Scientist: What surface does this nanobody cover on its target, a bacterial GIY-YIG domain-containing protein? Here are the sequences.

Target: METLYYVYVLRSLKDGMNYTGYTQNLKLRFEQHTKGKVESTKNRRPLVLIYFEGCLNQQDATHREKYLKTHYGKMYLKNRLKHWHDESSNLI

Starting nanobody: QVQLQESGGGLVQPGGSLRLSCAASGRTFRIISASWFRQAPGKEREFVATANWRFGLTFYADSVQGRFTVSRDNAKNTVYLQMNSLKPEDTAVYYCAILVVRRGEPPSGYWGQGTQVTVSS

This is the structural model for those sequences.
């Protein structure tokens, strides 16, 4: 069975800031965050999954995670998700 | 600003059912994620359920799995928590938290004021 390696981004509804992480099991990891089992985010709940990417290679995923945490990676993500706001503009 | 109005709580016998509502009003129209938390007297607020409709993911606390269901009605900007087979241990104030999107603004999160659910003989 092929293993997928995920890089994911959560948005905290408490502080409005993102959290970037890595996992082999996206549903389980998001559940752990939601239930307060991840120390770094338990006090930042509620959390919303806003983005993820899957790779077939673990090193590519971890490299991508590090990139998305940089200034340039954050700018990339902002542009990649620009229609998040455009959908908001169409909801009146 | 988004205003949240929770309703549907009350007194119910063990084994009974209640449907909680969390209605978002104001100028915001789309709820993309919602969570329910509860707080019993003398206890910390605990997670009950969450749904992320953008990604199709829904999770429940083990204590309510199979008895509670989260849903939404986009036309009414309302989130629901259907609670079946209620137990005295479900007695608590229930809170909704939602992520909404609206024109010209980043997504924003809001908490409701809470609604009391009491399960007693």
């Amino acid at each position: 069975m092929e293993t997928l390696y995920y890089v994911y981004v959560l948005r905290s509804l408490k502080d409005g800031m993102n959290y970037t992480g890595y996992t082999q099991n996206l549903k389980l990891r998001f559940e752990q965050h939601t239930k307060g089992k991840v120390e770094s985010t338990k006090n930042r709940r509620p959390l919303v999954l806003i983005y993820f990417e899957g790779c077939l290679n673990q090193q590519d995923a971890t490299h991508r995670e590090k990139y998305l945490k940089t200034h340039y990676g954050k700018m990339y993500l902002k542009n990649r998700l620009k229609h998040w706001h455009d959908e908001s503009s169409n909801l009146i | 600003q988004v205003q949240l109005q929770e309703s549907g709580g009350g007194l119910v016998q063990p084994g009974g059912s209640l449907r909680l509502s969390c209605a978002a009003s104001g100028r915001t129209f789309r709820i993309i994620s919602a969570s329910w938390f509860r707080q019993a007297p003398g206890k910390e607020r605990e997670f009950v359920a969450t749904a992320n409709w953008r990604f199709g993911l829904t999770f429940y606390a083990d204590s309510v799995q199979g008895r509670f269901t989260v849903s939404r009605d986009n036309a009414k900007n309302t989130v629901y928590l259907q609670m079946n087979s209620l137990k005295p241990e479900d007695t608590a104030v229930y809170y909704c938290a939602i992520l909404v999107v609206r024109r010209g603004e980043p997504p924003s999160g809001y908490w409701g004021q809470g609604t009391q659910v009491t399960v007693s003989s």

Colleague: It covers a patch of strands and loops flanked by helices. The target's Val48, Leu49, Ile50 and Phe52 form a hydrophobic stretch, with Lys27 to Lys35 on one side and Trp84 to Leu91 on the other. Numbering is sequential along each chain, with no antibody scheme. All the structures and binding outcomes here come from computation rather than measurement.

Scientist: The first round is L99Y, in CDR3. What does it do?

Colleague: The binder's Leu99 rests against the target's Leu13 and Val48, and the swap is predicted to boost binding. Tyrosine keeps both contacts and adds the target's Arg11, Ile50 and Trp84, probably because its broad ring covers more of this largely hydrophobic patch. It is carried forward into the best design so far.

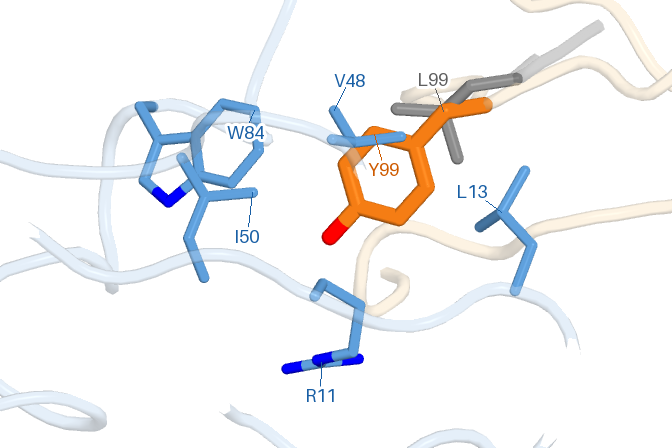
L99Y beside the target's Arg11, Leu13, Val48, Ile50 and Trp84, with the old side chain gray, the new one orange and target residues blue. Only one of the repeated predictions is pictured each time, with dashes for its possible hydrogen bonds; a bond that most other predictions lack is treated as absent in the text.

Scientist: What about R102G, further along that loop?

Colleague: Arg102 only grazes the target's His85. Predicted binding stays about the same, and the swap is dropped. Glycine grazes His85 too, so the long side chain seems to add little.

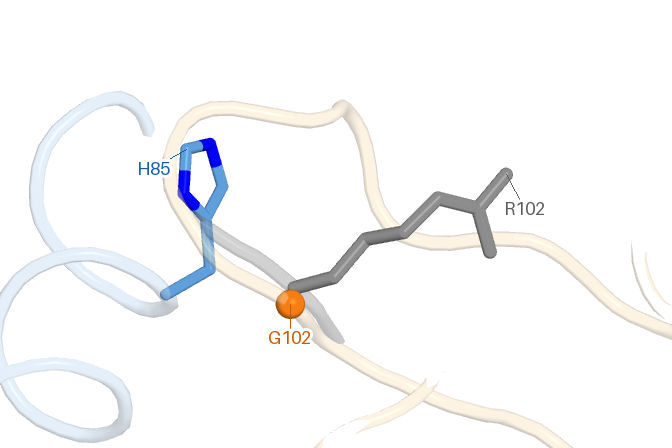
R102G near the target's His85.

Scientist: And I32L, in CDR1?

Colleague: Ile32 lies against the target's Trp84. The prediction hardly moves, so isoleucine stays. Leucine meets the same ring, which apparently accepts either hydrophobic shape.

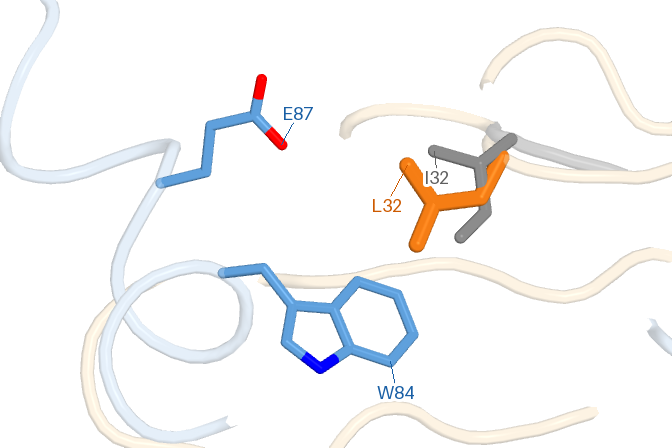
I32L with the target's Trp84 and Glu87.

Scientist: How does V101I fare?

Colleague: Val101 now touches the target's Trp84 and His85. No real change in binding is predicted, and valine remains. Isoleucine trades His85 for Glu87 while the binder's Tyr99 loses Trp84, so the extra carbon seems merely to rearrange contacts.

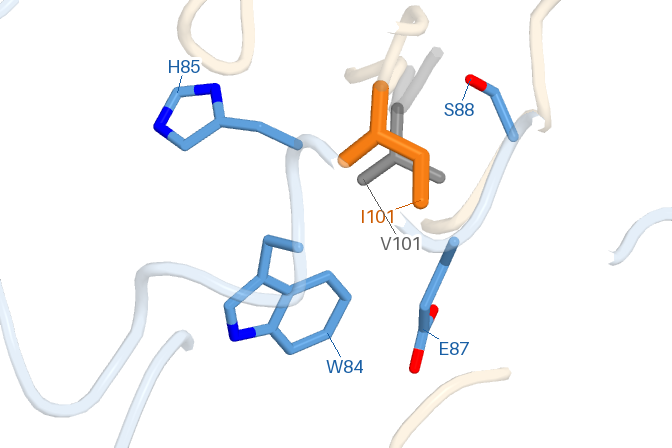
V101I among the target's Trp84, His85, Glu87 and Ser88.

Scientist: Then E105N removes a charge from CDR3.

Colleague: Glu105 makes a backbone hydrogen bond to the target's His85. Binding is expected to hold level, and the swap is set aside. Asparagine has no lasting contact with the target, suggesting that the bond matters little.

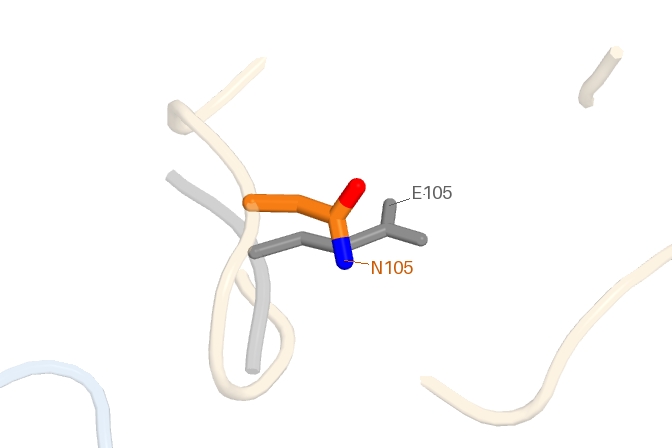
E105N, with no target residue close enough to be drawn.

Scientist: What happens with I32T, F55L and F59M together?

Colleague: Ile32 touches the target's Trp84. In CDR2, Phe55 covers the target's Leu49, Ile50 and Phe52, and Phe59 its Lys27, Phe30 and Glu31. The combination is predicted to diminish binding greatly and is discarded. No reliable bound arrangement emerges. Losing two aromatic rings and adding a polar group could strip away much of the hydrophobic contact, but no single swap can be blamed.

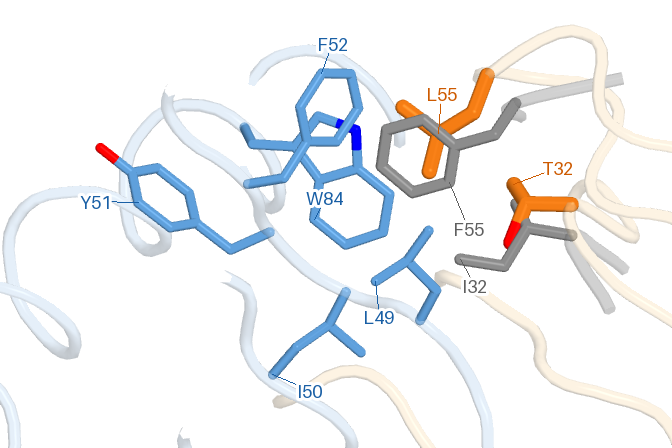
F55L and I32T with the target's Leu49, Ile50, Tyr51, Phe52 and Trp84.

Scientist: Next comes R102Q.

Colleague: That arginine still just brushes the target's His85. Modelled binding is essentially unchanged, so arginine stays. Glutamine makes no consistent contact, which fits the glycine result: this position seems peripheral.

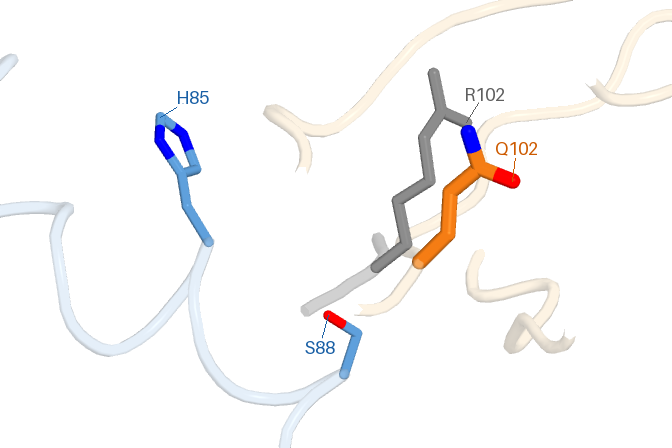
R102Q near the target's His85 and Ser88.

Scientist: And R102Q combined with R30H and S33K in CDR1?

Colleague: The binder's Arg30 skims the target's Glu87 and Leu91, Ser33 sits against its Val48, and Arg102 brushes its His85. Together the swaps are predicted to diminish binding sharply, and none is kept. The complex cannot be modelled with confidence. Since R102Q was neutral alone, suspicion falls on CDR1. A long, charged lysine may fit badly against Val48, though histidine could also contribute.

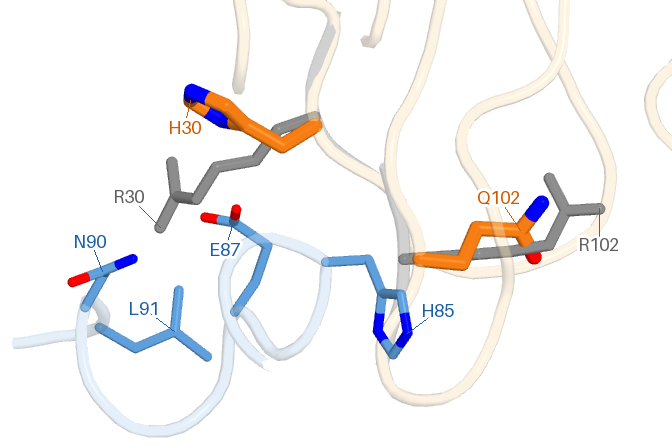
R30H and R102Q, laid onto the earlier design's pose, with the target's His85, Glu87, Asn90 and Leu91.

Scientist: What about R30K, I32L and S33A?

Colleague: Again, Arg30 skims the target's Glu87 and Leu91, Ile32 meets its Trp84, and Ser33 its Val48. This set is predicted to boost binding, and all three join the best design so far. Lys30 lies against Leu91 and forms a salt bridge with Glu87, Ala33 stays on Val48, and Leu32 only grazes Glu87. The salt bridge may help, as may a small nonpolar residue facing valine. I32L was neutral alone, but the credit cannot be assigned to one swap.

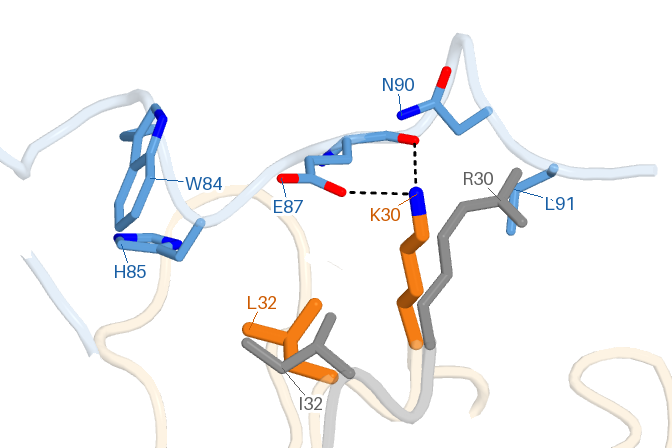
R30K and I32L with the target's Trp84, His85, Glu87, Asn90 and Leu91.

Scientist: The next round combines K30R, Y99L and E105G.

Colleague: Lys30 has those contacts with the target's Glu87 and Leu91, Tyr99 covers its Leu13, Val48 and Ile50, and Glu105 is at the fringe of its His85. The trio is predicted to diminish binding and is dropped. Arginine loses the salt bridge, leucine misses Ile50, and glycine still grazes His85. The binder's framework Trp111 also loses a hydrogen bond to the backbone of the target's Leu13. The two reversions are plausible causes, though neither is isolated here.

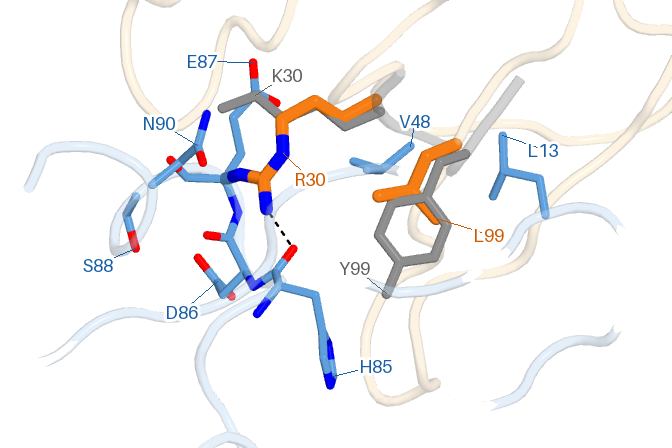
Y99L and K30R with the target's Leu13, Val48, His85, Asp86, Glu87, Ser88 and Asn90.

Scientist: How about Y99S by itself?

Colleague: Tyr99 spans the target's Leu13, Val48 and Ile50. With serine, the prediction is for greatly diminished binding, so tyrosine stays. Serine reaches only Leu13, and Trp111 again loses its hydrogen bond. A hydroxyl without the ring probably leaves the patch uncovered.

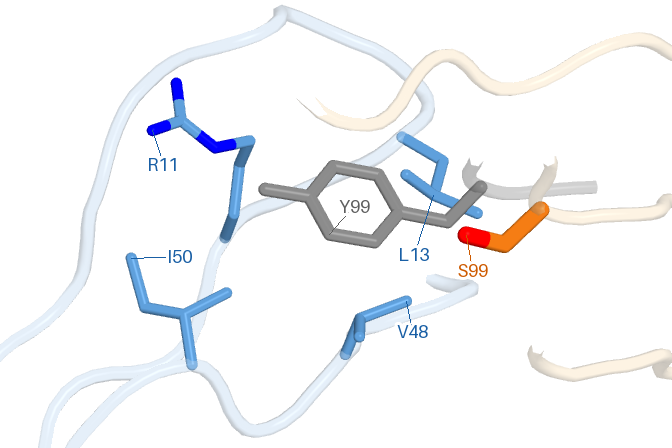
Y99S facing the target's Arg11, Leu13, Val48 and Ile50.

Scientist: And Y99R?

Colleague: It replaces the same ring on those hydrophobic residues. This too is predicted to diminish binding severely and is not kept. There is no dependable pose to inspect, but a positive charge beside the target's Arg11 is likely unwelcome. With tyrosine ahead of leucine, serine and arginine, the site seems to favor a large, uncharged side chain.

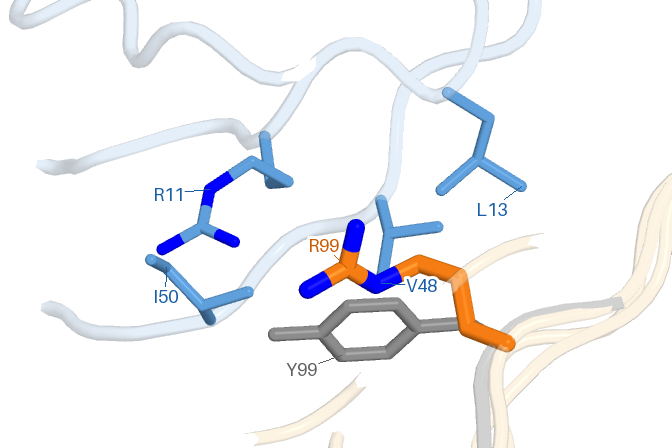
Y99R, laid onto the earlier design's pose, with the target's Arg11, Leu13, Val48 and Ile50.

Scientist: What does R54I do in CDR2?

Colleague: Arg54 began with a salt bridge to the target's Glu87, but now leans on its Trp84. A boost in binding is predicted, and isoleucine enters the best design so far. It also meets Trp84, while the binder's Phe55 gains the target's Tyr51, and Lys30 and Val101 both gain its Ser88. A compact hydrophobic group may suit the tryptophan better and let neighboring loops settle.

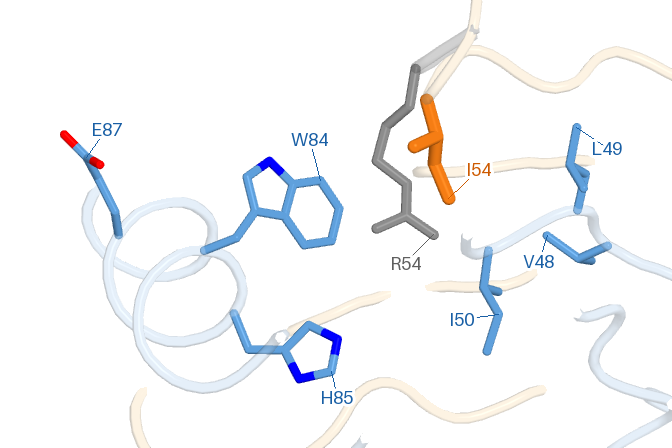
R54I with the target's Val48, Leu49, Ile50, Trp84, His85 and Glu87.

Scientist: And P107I, back in CDR3?

Colleague: Pro107 rests on the target's His85. The swap is predicted to diminish binding by a wide margin, so proline stays. Isoleucine still touches His85, so that contact does not explain the drop. The binder's Lys30 loses the target's Ser88 and Phe55 loses its Tyr51, hinting that proline's rigid ring holds a loop shape the wider interface depends on.

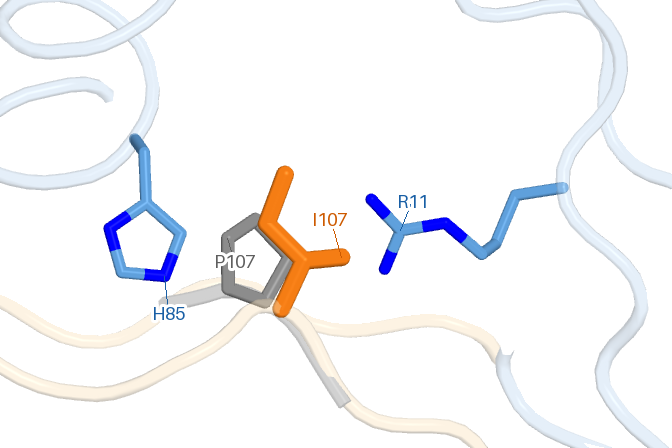
P107I near the target's Arg11 and His85.

Scientist: What does R102G do in this newer design?

Colleague: Arg102 now brushes the target's Ser89 and Ile92. Predicted binding is about level, and the swap is left out. Glycine brushes the same pair, and gains and losses elsewhere apparently cancel.

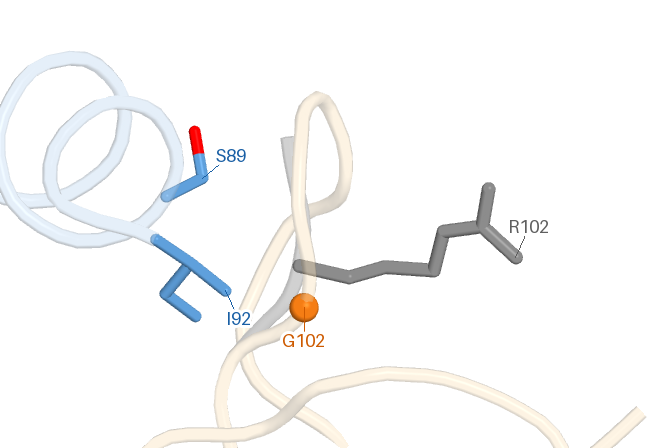
R102G near the target's Ser89 and Ile92.

Scientist: Then V101A?

Colleague: Val101 lies against the target's Ser88 and Ser89. The computed outcome is little changed, so valine is retained. Alanine keeps only Ser88. Given the isoleucine result as well, size seems to matter little here.

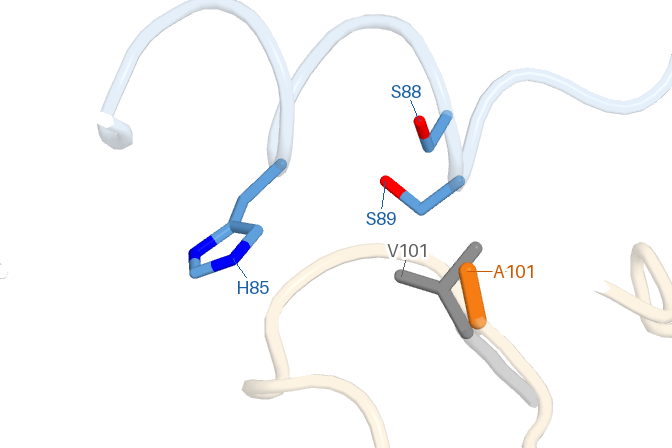
V101A with the target's His85, Ser88 and Ser89.

Scientist: K30E reverses a charge in CDR1. What follows?

Colleague: Lys30 currently contacts the target's Ser88 and Leu91. Glutamate is predicted to diminish binding steeply and is discarded. It holds no stable contact, and the binder's Phe55 loses the target's Tyr51. The shorter, negative side chain may pack less well and be repelled by the target's nearby Glu87.

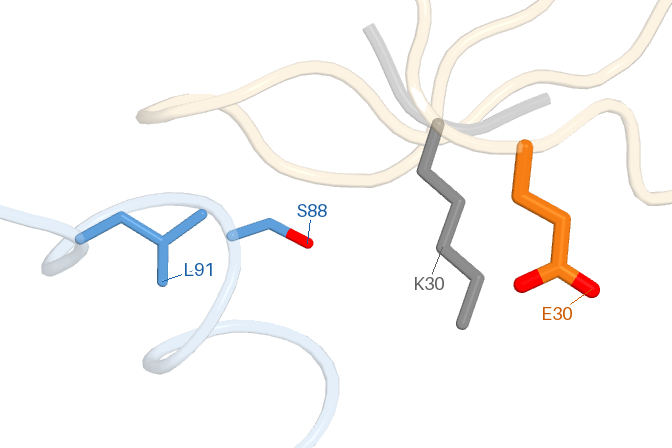
K30E with the target's Ser88 and Leu91.

Scientist: And S108G, in CDR3?

Colleague: Ser108 has no persistent contact with the target. Binding is predicted to stay much the same, and serine remains. Glycine makes none either, so this position probably contributes little directly.

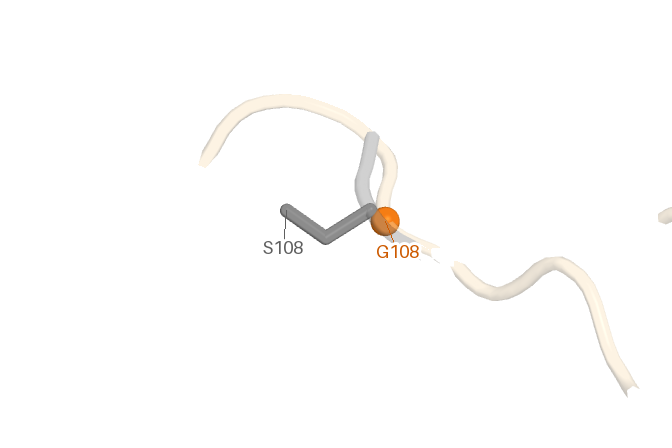
S108G, with no target residue near enough to be drawn.

Scientist: Which design comes out best overall?

Colleague: The one carrying R30K, I32L, S33A, R54I and L99Y. It is predicted to bind far better than the starting nanobody, and its interface is modelled with confidence.

Final nanobody: QVQLQESGGGLVQPGGSLRLSCAASGRTFKILAASWFRQAPGKEREFVATANWIFGLTFYADSVQGRFTVSRDNAKNTVYLQMNSLKPEDTAVYYCAIYVVRRGEPPSGYWGQGTQVTVSS

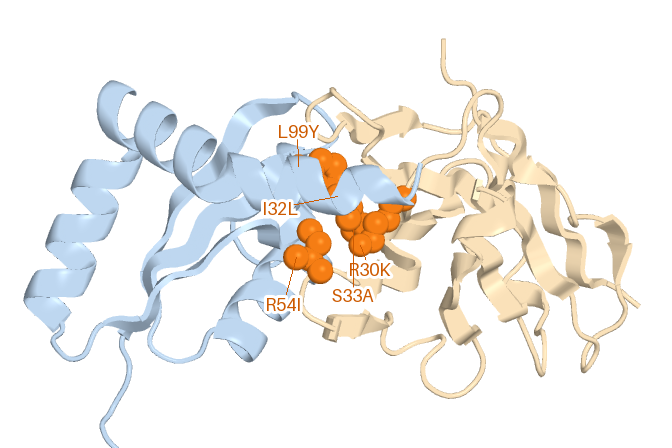
The whole final complex, with the target pale blue, the binder pale orange and the side chains that differ from the start as orange spheres.

Scientist: So what does this target want from a binder?

Colleague: The predictions favor hydrophobic cover for its strands and for its Trp84. On the binder, that means tyrosine at 99 over the target's Leu13, Val48 and Ile50, and isoleucine at 54 against Trp84, with leucine or isoleucine at 32. They also favor proline at 107, lysine at 30 near the target's Glu87 and Leu91, and a small residue at 33. The binder's Phe55 and Phe59 look worth keeping, although the evidence for them and for position 33 comes from combined swaps. Framework contacts persist throughout the final interface, including the binder's Asp62 paired with the target's Lys35, but were not tested by swaps.

Binder positions 101, 102, 105 and 108 tolerate the changes tried, with no predicted gain. The predictions argue against a small polar or positively charged residue at 99, a negative charge at 30, and trading the proline at 107 for isoleucine.